# Mutations in a minibinder against a DUF7718 family protein

A phenylalanine sits among aspartates on a helix of the target, an aromatic ring in an otherwise acidic stretch. That helix and the neighbouring β-strands formed the site for a 76-residue minibinder. The target is a DUF7718 family protein from Dermabacteraceae, or possibly one domain of it.

Target sequence: MTAKPKPEQYTPPPQAACTVETTLVDIGDHLQIEIVQHIYRGKVVRFAIMLYYDDGSERLAEVSRIDTCHGAVHRHRMREGIGDTGETDIIQYIHVDGTEWDVVNSMYDYALDQMFDHAHEYFRRWKQ

Starting binder: QKNNSYRITLPPDKKDAIKLIDEIRSFLRFLIKILERARSRSSDGSASAEFSSEDVLASLRSMLRIFEKAKRYLSR

Co-folded model of the target and the binder:
Amino acid sequence: MTAKPKPEQYTPPPQAACTVETTLVDIGDHLQIEIVQHIYRGKVVRFAIMLYYDDGSERLAEVSRIDTCHGAVHRHRMREGIGDTGETDIIQYIHVDGTEWDVVNSMYDYALDQMFDHAHEYFRRWKQ
Amino acid sequence: QKNNSYRITLPPDKKDAIKLIDEIRSFLRFLIKILERARSRSSDGSASAEFSSEDVLASLRSMLRIFEKAKRYLSR
Repeated sequence: MTAKPKPEQYTPPPQAACTVETTLVDIGDHLQIEIVQHIYRGKVVRFAIMLYYDDGSERLAEVSRIDTCHGAVHRHRMREGIGDTGETDIIQYIHVDGTEWDVVNSMYDYALDQMFDHAHEYFRRWKQ
Repeated sequence: QKNNSYRITLPPDKKDAIKLIDEIRSFLRFLIKILERARSRSSDGSASAEFSSEDVLASLRSMLRIFEKAKRYLSR
């Protein structure tokens, strides 16, 4: 071996090979959580969890999002009136080392906890 | 390949919503038990059937987890 390869960025199995499920949960206080998961060979290999606010218009406002993108689990920052600020917090890098699916699957449960446990905090910050 | 969409609309009363969640979780646990028994009984089943069963089990376990967190949220 003359040179080390670059670290690979995690690429989930293609959507066509997955079972894709969307669950929308009304949690009260005009808030809804949408959970999108991709299941491959019995594991969650990709997910996006969104918090929405219904202000009485016919469109839901996205308040917060935790997803798997660009090789990591991210929380995306949203602001009322602006939308996606482009700022993200990296929660967990997904290293391509043979454990990547186990990491994504366990981070799915963690991301659900974060969204449900902190929904009102995320809403308060989004309003500010 | 497969696209499944679920909308969970809970009763507005928290007590009623928690009761409904408990009933759904009980049903999901029952389905999981049935599928686990079926998978165990057909230990020599095809790889295709095994993967299909694992995906359904993963989906049901995920739904259980979602309802558990929703119940905790409503109970705060």

All structures and outcomes here were computed, and no affinity was measured.

In the starting model, the binder's first strand paired with the target strand at Val20, Thr22 and Leu24. The binder's second helix ran from the target's Arg41 loop, across its sheet, to the helix bearing Phe116. Each variant was made from the best design so far, called the parent, and replaced it only if predicted to be better.

## S62A

The sequence containing S62A was predicted to bind about as tightly as the parent. Ser62, in the binder's second helix, had hydrogen-bonded to the target's Gln37 and Tyr108. Alanine lost those bonds but rested against Tyr108, so the hydroxyl appeared dispensable.

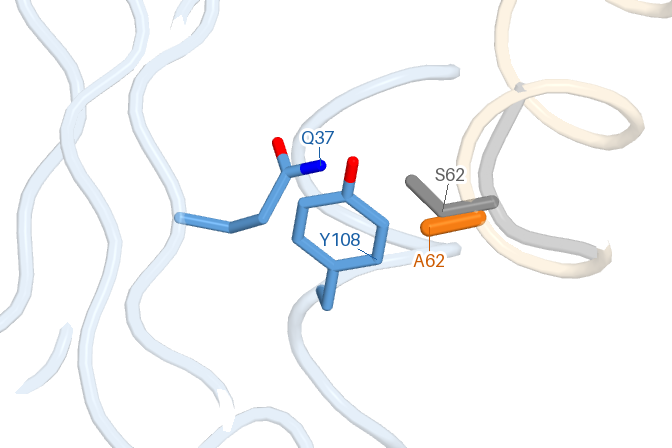
S62A beside target Gln37 and Tyr108, with the old side chain in gray, the new one in orange and target residues in blue. The close-ups each come from a single predicted structure, whose polar contacts are dashed; only those that persist from model to model count as bonds in the text.

## K69R

As a variant of the parent, K69R was predicted to be an equally effective binder. Further along the same helix, Lys69 had formed salt bridges with the target's Asp109 and Asp113 while lying against Leu112 and Phe116. Arginine, also long and positive, reproduced all of this.

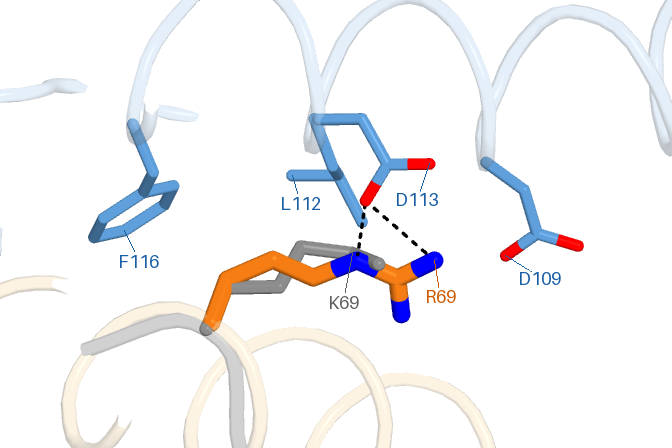
K69R with target Asp109, Leu112, Asp113 and Phe116.

## S59G

The model indicated that S59G left the interface about as strong as before. The binder's helical Ser59 had hydrogen-bonded to target Glu21, whereas glycine only grazed that area. An exposed hydrogen bond competes with water, which may explain why its loss mattered little.

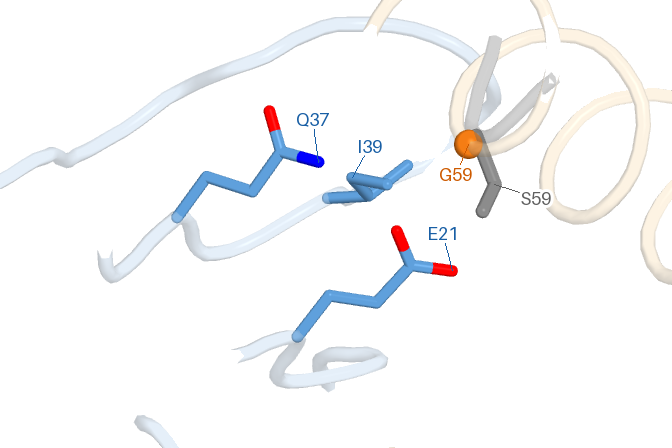
S59G with target Glu21, Gln37 and Ile39.

## I8L

Against the target, I8L made for an essentially unchanged binder in the prediction. Ile8, on the binder's strand, had covered the target's Thr23 and Val25. Leucine gave up Thr23 but kept Val25 and the backbone bond to Leu24, and added one to Asp26. Either hydrophobic shape seemed to fit.

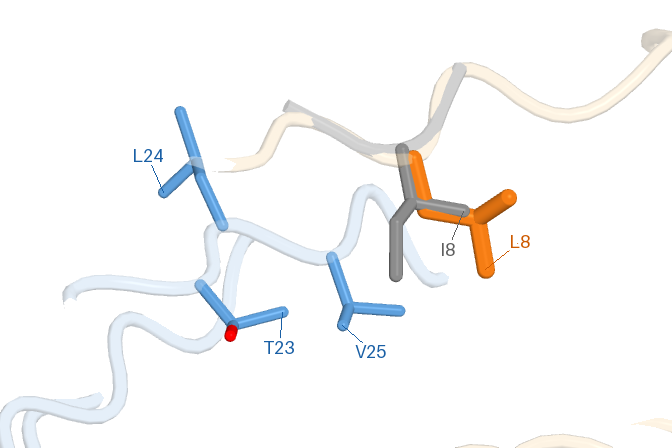
I8L with target Thr23, Leu24 and Val25.

## Q1E

The sequence containing Q1E bound with much the same predicted tightness. The binder's first residue had leaned on target Ala16. Glutamate stayed there and added hydrogen bonds to Gln15 and the Ala16 backbone. Chain ends are often mobile, so such bonds may be worth little.

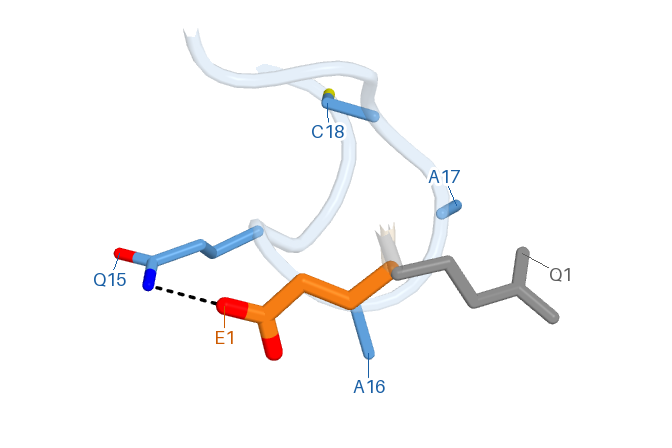
Q1E with target Gln15, Ala16, Ala17 and Cys18.

## A58Q

As a variant of the parent, A58Q was predicted to be a stronger binder, and it became the new parent. Ala58, in the binder's second helix, had touched the target's Ile39 and Gly42. Glutamine kept those contacts, reached Val44 and hydrogen-bonded to Gln37. Nearby, binder Asp55 gained a hydrogen bond to target Thr19.

The longer side chain probably filled space that alanine had left open, with its methylenes over the sheet's hydrophobic residues and its amide meeting a polar partner.

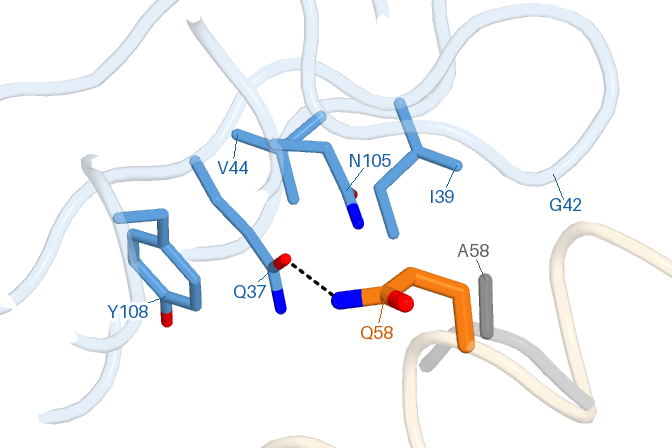
A58Q with target Gln37, Ile39, Gly42, Val44, Asn105 and Tyr108.

## K2Q + A70E

The model showed K2Q + A70E leaving interface strength about level. On the binder's strand, Gln2 kept the lysine's contact with target Thr19 and backbone bond to Val20, adding another to Cys18. In the helix, Ala70 had only brushed target Phe116, while Glu70 reached Val25. A carboxylate is a poor partner for valine, so that contact may have offered little.

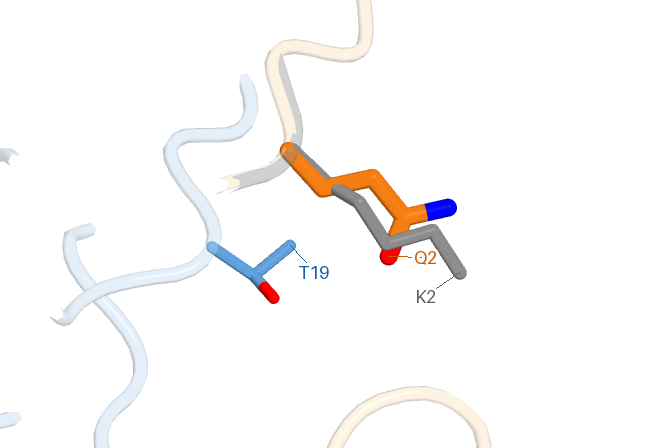
K2Q with target Thr19.

## Y6F + R7E

Against the target, Y6F + R7E made for a binder of similar predicted strength. Both positions lie in the binder's strand. Phe6 retained the tyrosine's contact with target Glu21 and backbone bonds to Thr22 and Leu24, and also touched Thr23. Glu7 lay against Leu24 as arginine had. Strand pairing relies on the backbone, which probably explains why even a charge reversal was tolerated.

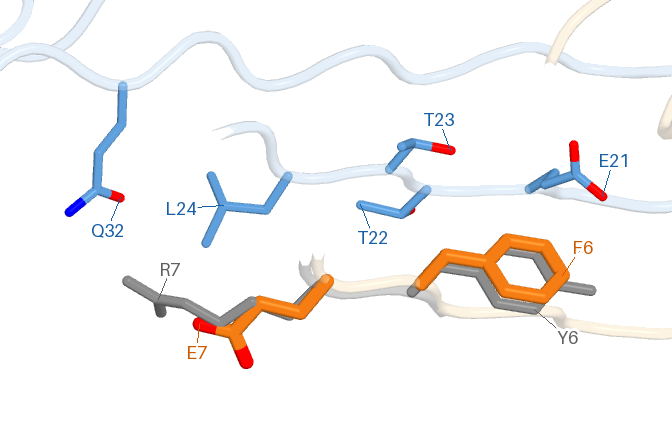
Y6F + R7E with target Glu21, Thr22, Thr23, Leu24 and Gln32.

## F51W + E54I

The sequence containing F51W + E54I was expected to bind about as tightly as the parent. Near the start of the binder's second helix, Trp51 took over the phenylalanine's contact with target Arg41. Ile54 settled against Arg41 and Gly42, which glutamate had hardly reached, while binder Asp55 lost its bond to target Thr19. More hydrophobic bulk at this loop brought no net benefit.

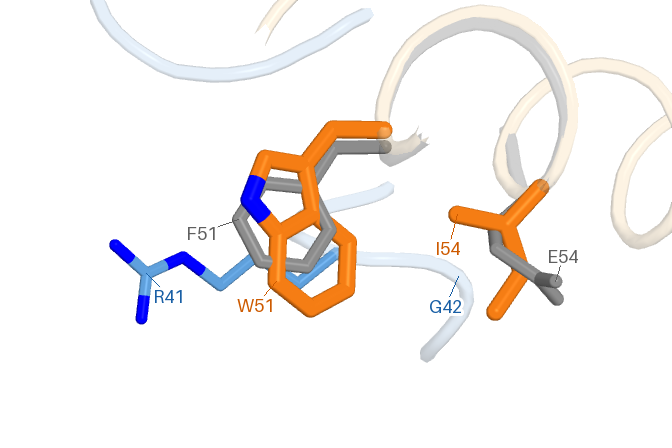
F51W + E54I with target Arg41 and Gly42.

## N3Q + F51L

As a variant of the parent, N3Q + F51L was computed to be a comparable binder. Position 3 of the binder's strand met the target only marginally with either amide. Leu51 still lay against target Arg41, although binder Asp55 lost its bond to that residue's backbone. An aromatic ring at position 51 did not seem necessary.

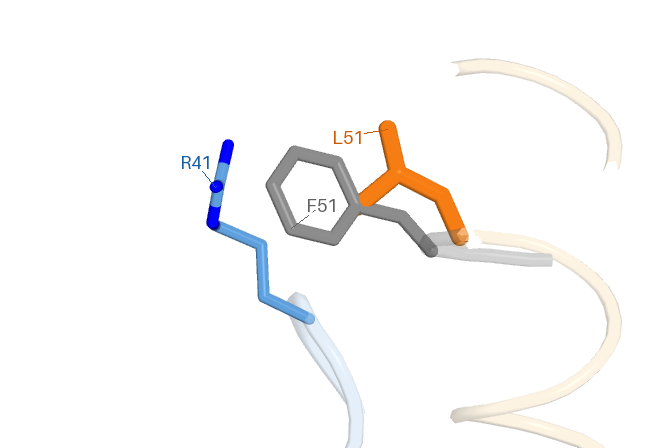
F51L with target Arg41.

## F51H

According to the model, F51H left the interface intact. Histidine kept the contact with target Arg41, and binder Glu54 also came to rest against that arginine. Four different side chains had now served at position 51, suggesting an undemanding contact at the rim.

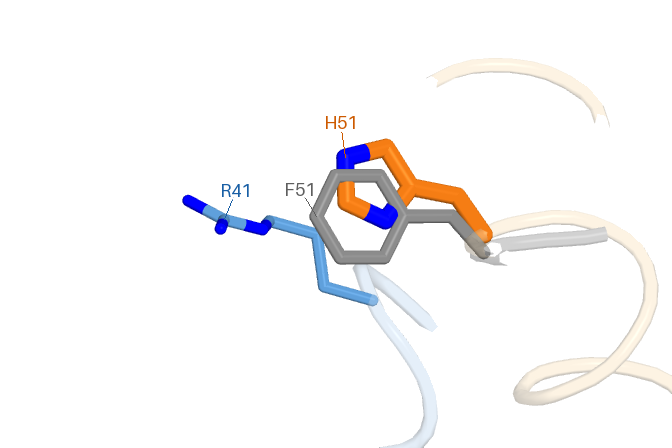
F51H with target Arg41.

## I8T

Against the target, I8T made for a worse binder in the prediction. In this parent, Ile8 had covered target Thr23 and Val25 and made backbone bonds to Leu24 and Asp26. Threonine kept only the Leu24 bond. Elsewhere, binder Met63 left target Thr23, and binder Arg72 lost its salt bridge to Asp113.

Since leucine had been tolerated in the earlier parent, the likely problem was a side chain too small and polar to cover Val25.

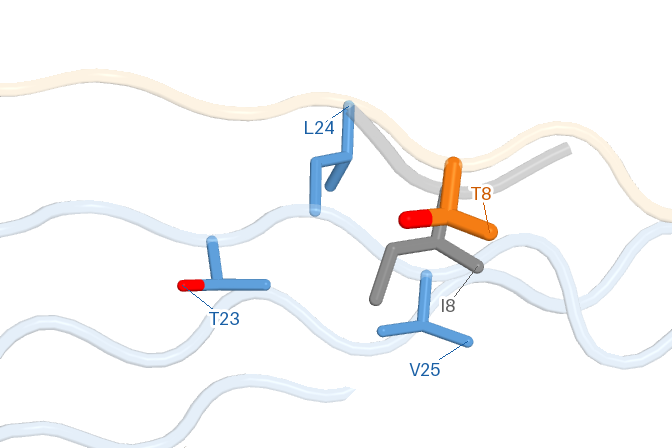
I8T with target Thr23, Leu24 and Val25.

## S59T + Y73P

The sequence containing S59T + Y73P was predicted to bind more loosely. Thr59 preserved the serine's hydrogen bond to target Glu21 and fitted against it. Tyr73, late in the binder's second helix, had lain against the target's Ile27 and Phe116, whereas proline made no lasting contact. Proline also disrupts helical hydrogen bonding, making it the likelier cause, although neither mutation was tried alone.

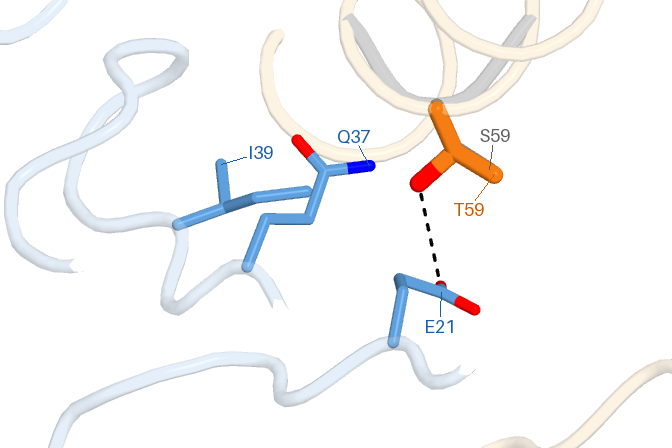
S59T with target Glu21, Gln37 and Ile39.

## L10F + R72N

As a variant of the parent, L10F + R72N was predicted to be a stronger binder, and it became the new parent. In the loop after the binder's strand, Leu10 had only skimmed target Asp26. Phe10 lay against Val25, and neighbouring Thr9 met Asp26. In the helix, Asn72 gave up the arginine's salt bridges to target Asp113 and Asp117, both of which paired with binder Lys69 in the new model.

Extra hydrophobic cover on Val25 is a plausible source of the gain, but the credit belongs to the pair.

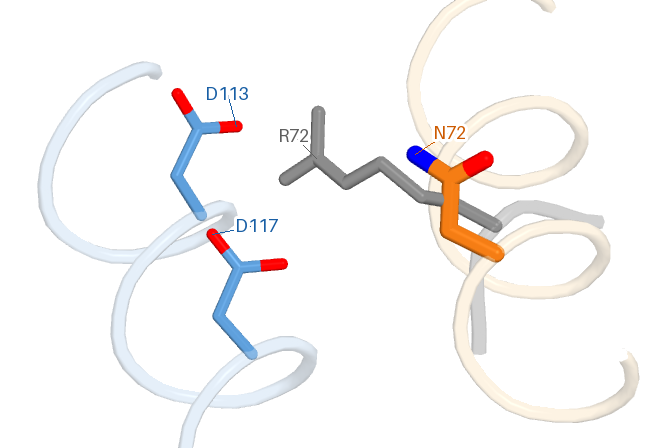
R72N with target Asp113 and Asp117.

## K69R + N72R

The model found that K69R + N72R left interface strength much as it was. Arg69 matched the lysine's salt bridges to target Asp113 and Asp117 and its contact with Phe116. The restored Arg72 scarcely reached Asp117. With position 69 already engaging those aspartates, another positive charge may have been redundant.

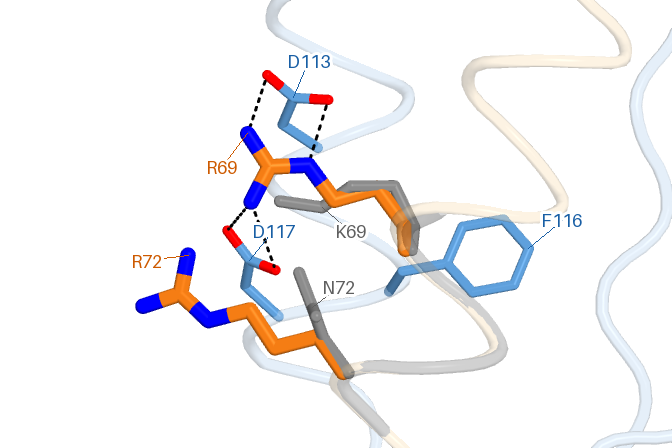
K69R + N72R with target Asp113, Phe116 and Asp117.

## F10Y + K69V

Against the target, F10Y + K69V made for a worse predicted binder. Tyr10 stayed on target Val25. Val69 still touched Asp113 and Phe116 but could not form the salt bridges to Asp113 and Asp117, and binder Tyr73 lost a hydrogen bond to target Asp29. Losing the positive charge beside the acidic helix is the likelier explanation, though the added hydroxyl at position 10 could have contributed.

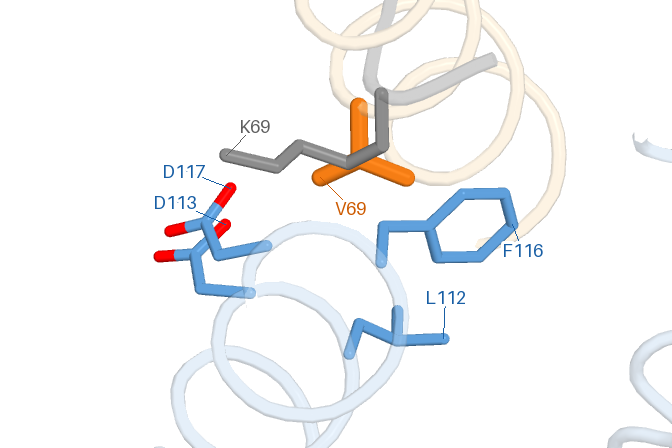
K69V with target Leu112, Asp113, Phe116 and Asp117.

## Q1N + S59G

The sequence containing Q1N + S59G bound with about the same modelled tightness. Asn1 kept the glutamine's contacts with target Gln15 and Ala16 and added hydrogen bonds to the backbone of Gln15, Ala16 and Cys18. Gly59 again lost the bond to Glu21. This agreed with the earlier single mutations at both positions.

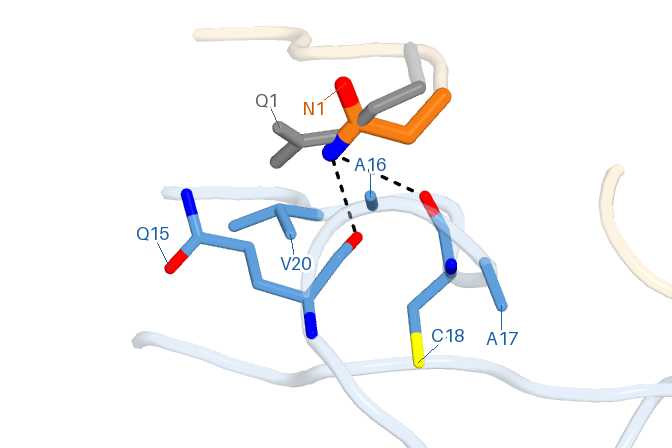
Q1N with target Gln15, Ala16, Ala17, Cys18 and Val20.

## A38G + K69R

As a variant of the parent, A38G + K69R was predicted to be an equally effective binder. Position 38, in the binder's first helix, stayed clear of the target with either residue. Arg69 again preserved the salt bridges to target Asp113 and Asp117 and the contact with Phe116.

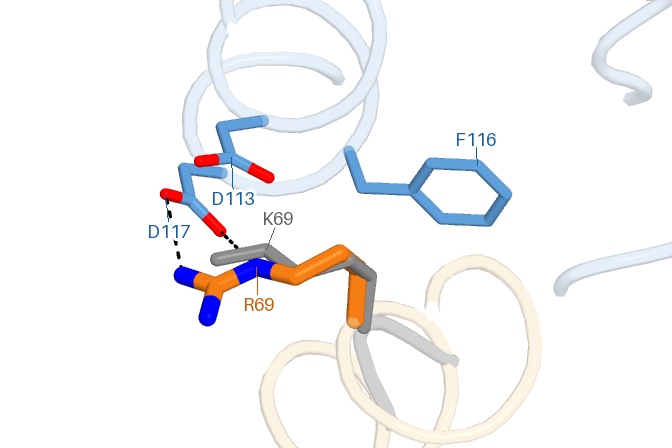
K69R with target Asp113, Phe116 and Asp117.

## The final design

The best design carried A58Q + L10F + R72N. It was predicted to be a far better binder than the starting sequence, and its interface was modelled with confidence.

Final binder: QKNNSYRITFPPDKKDAIKLIDEIRSFLRFLIKILERARSRSSDGSASAEFSSEDVLQSLRSMLRIFEKAKNYLSR

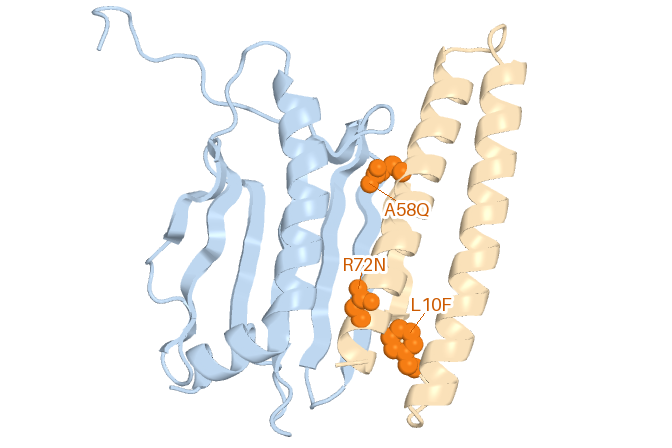
The final complex, with the target in pale blue, the binder in pale orange and the side chains that differ from the start as orange spheres.

## What the target wants from a binder

The predictions favored a binder strand paired with the target from Val20 to Asp26, with hydrophobic cover over Val25. Isoleucine or leucine suited binder position 8, while threonine was unfavorable. Phenylalanine at position 10 extended that cover and was favored together with asparagine at 72.

On the binder's helix, the predictions favored glutamine over alanine at position 58, long enough to span target Ile39 and Val44 and bond to Gln37. Position 69 was best served by lysine or arginine, which could lie against Phe116 and pair with the surrounding aspartates. Tyr73, against target Ile27, appeared worth keeping. Valine at 69 and proline at 73 are best avoided, although each was seen only alongside another mutation. Binder Ile66 against target Thr23, Ile35 and Leu112, and Arg65 against the acidic helix, also belonged to the final interface but were never varied.

Binder positions 1, 51, 59 and 62 were tolerant of the substitutions tried. Extra hydrogen bonds at the chain end and extra bulk at the Arg41 loop brought no predicted gain.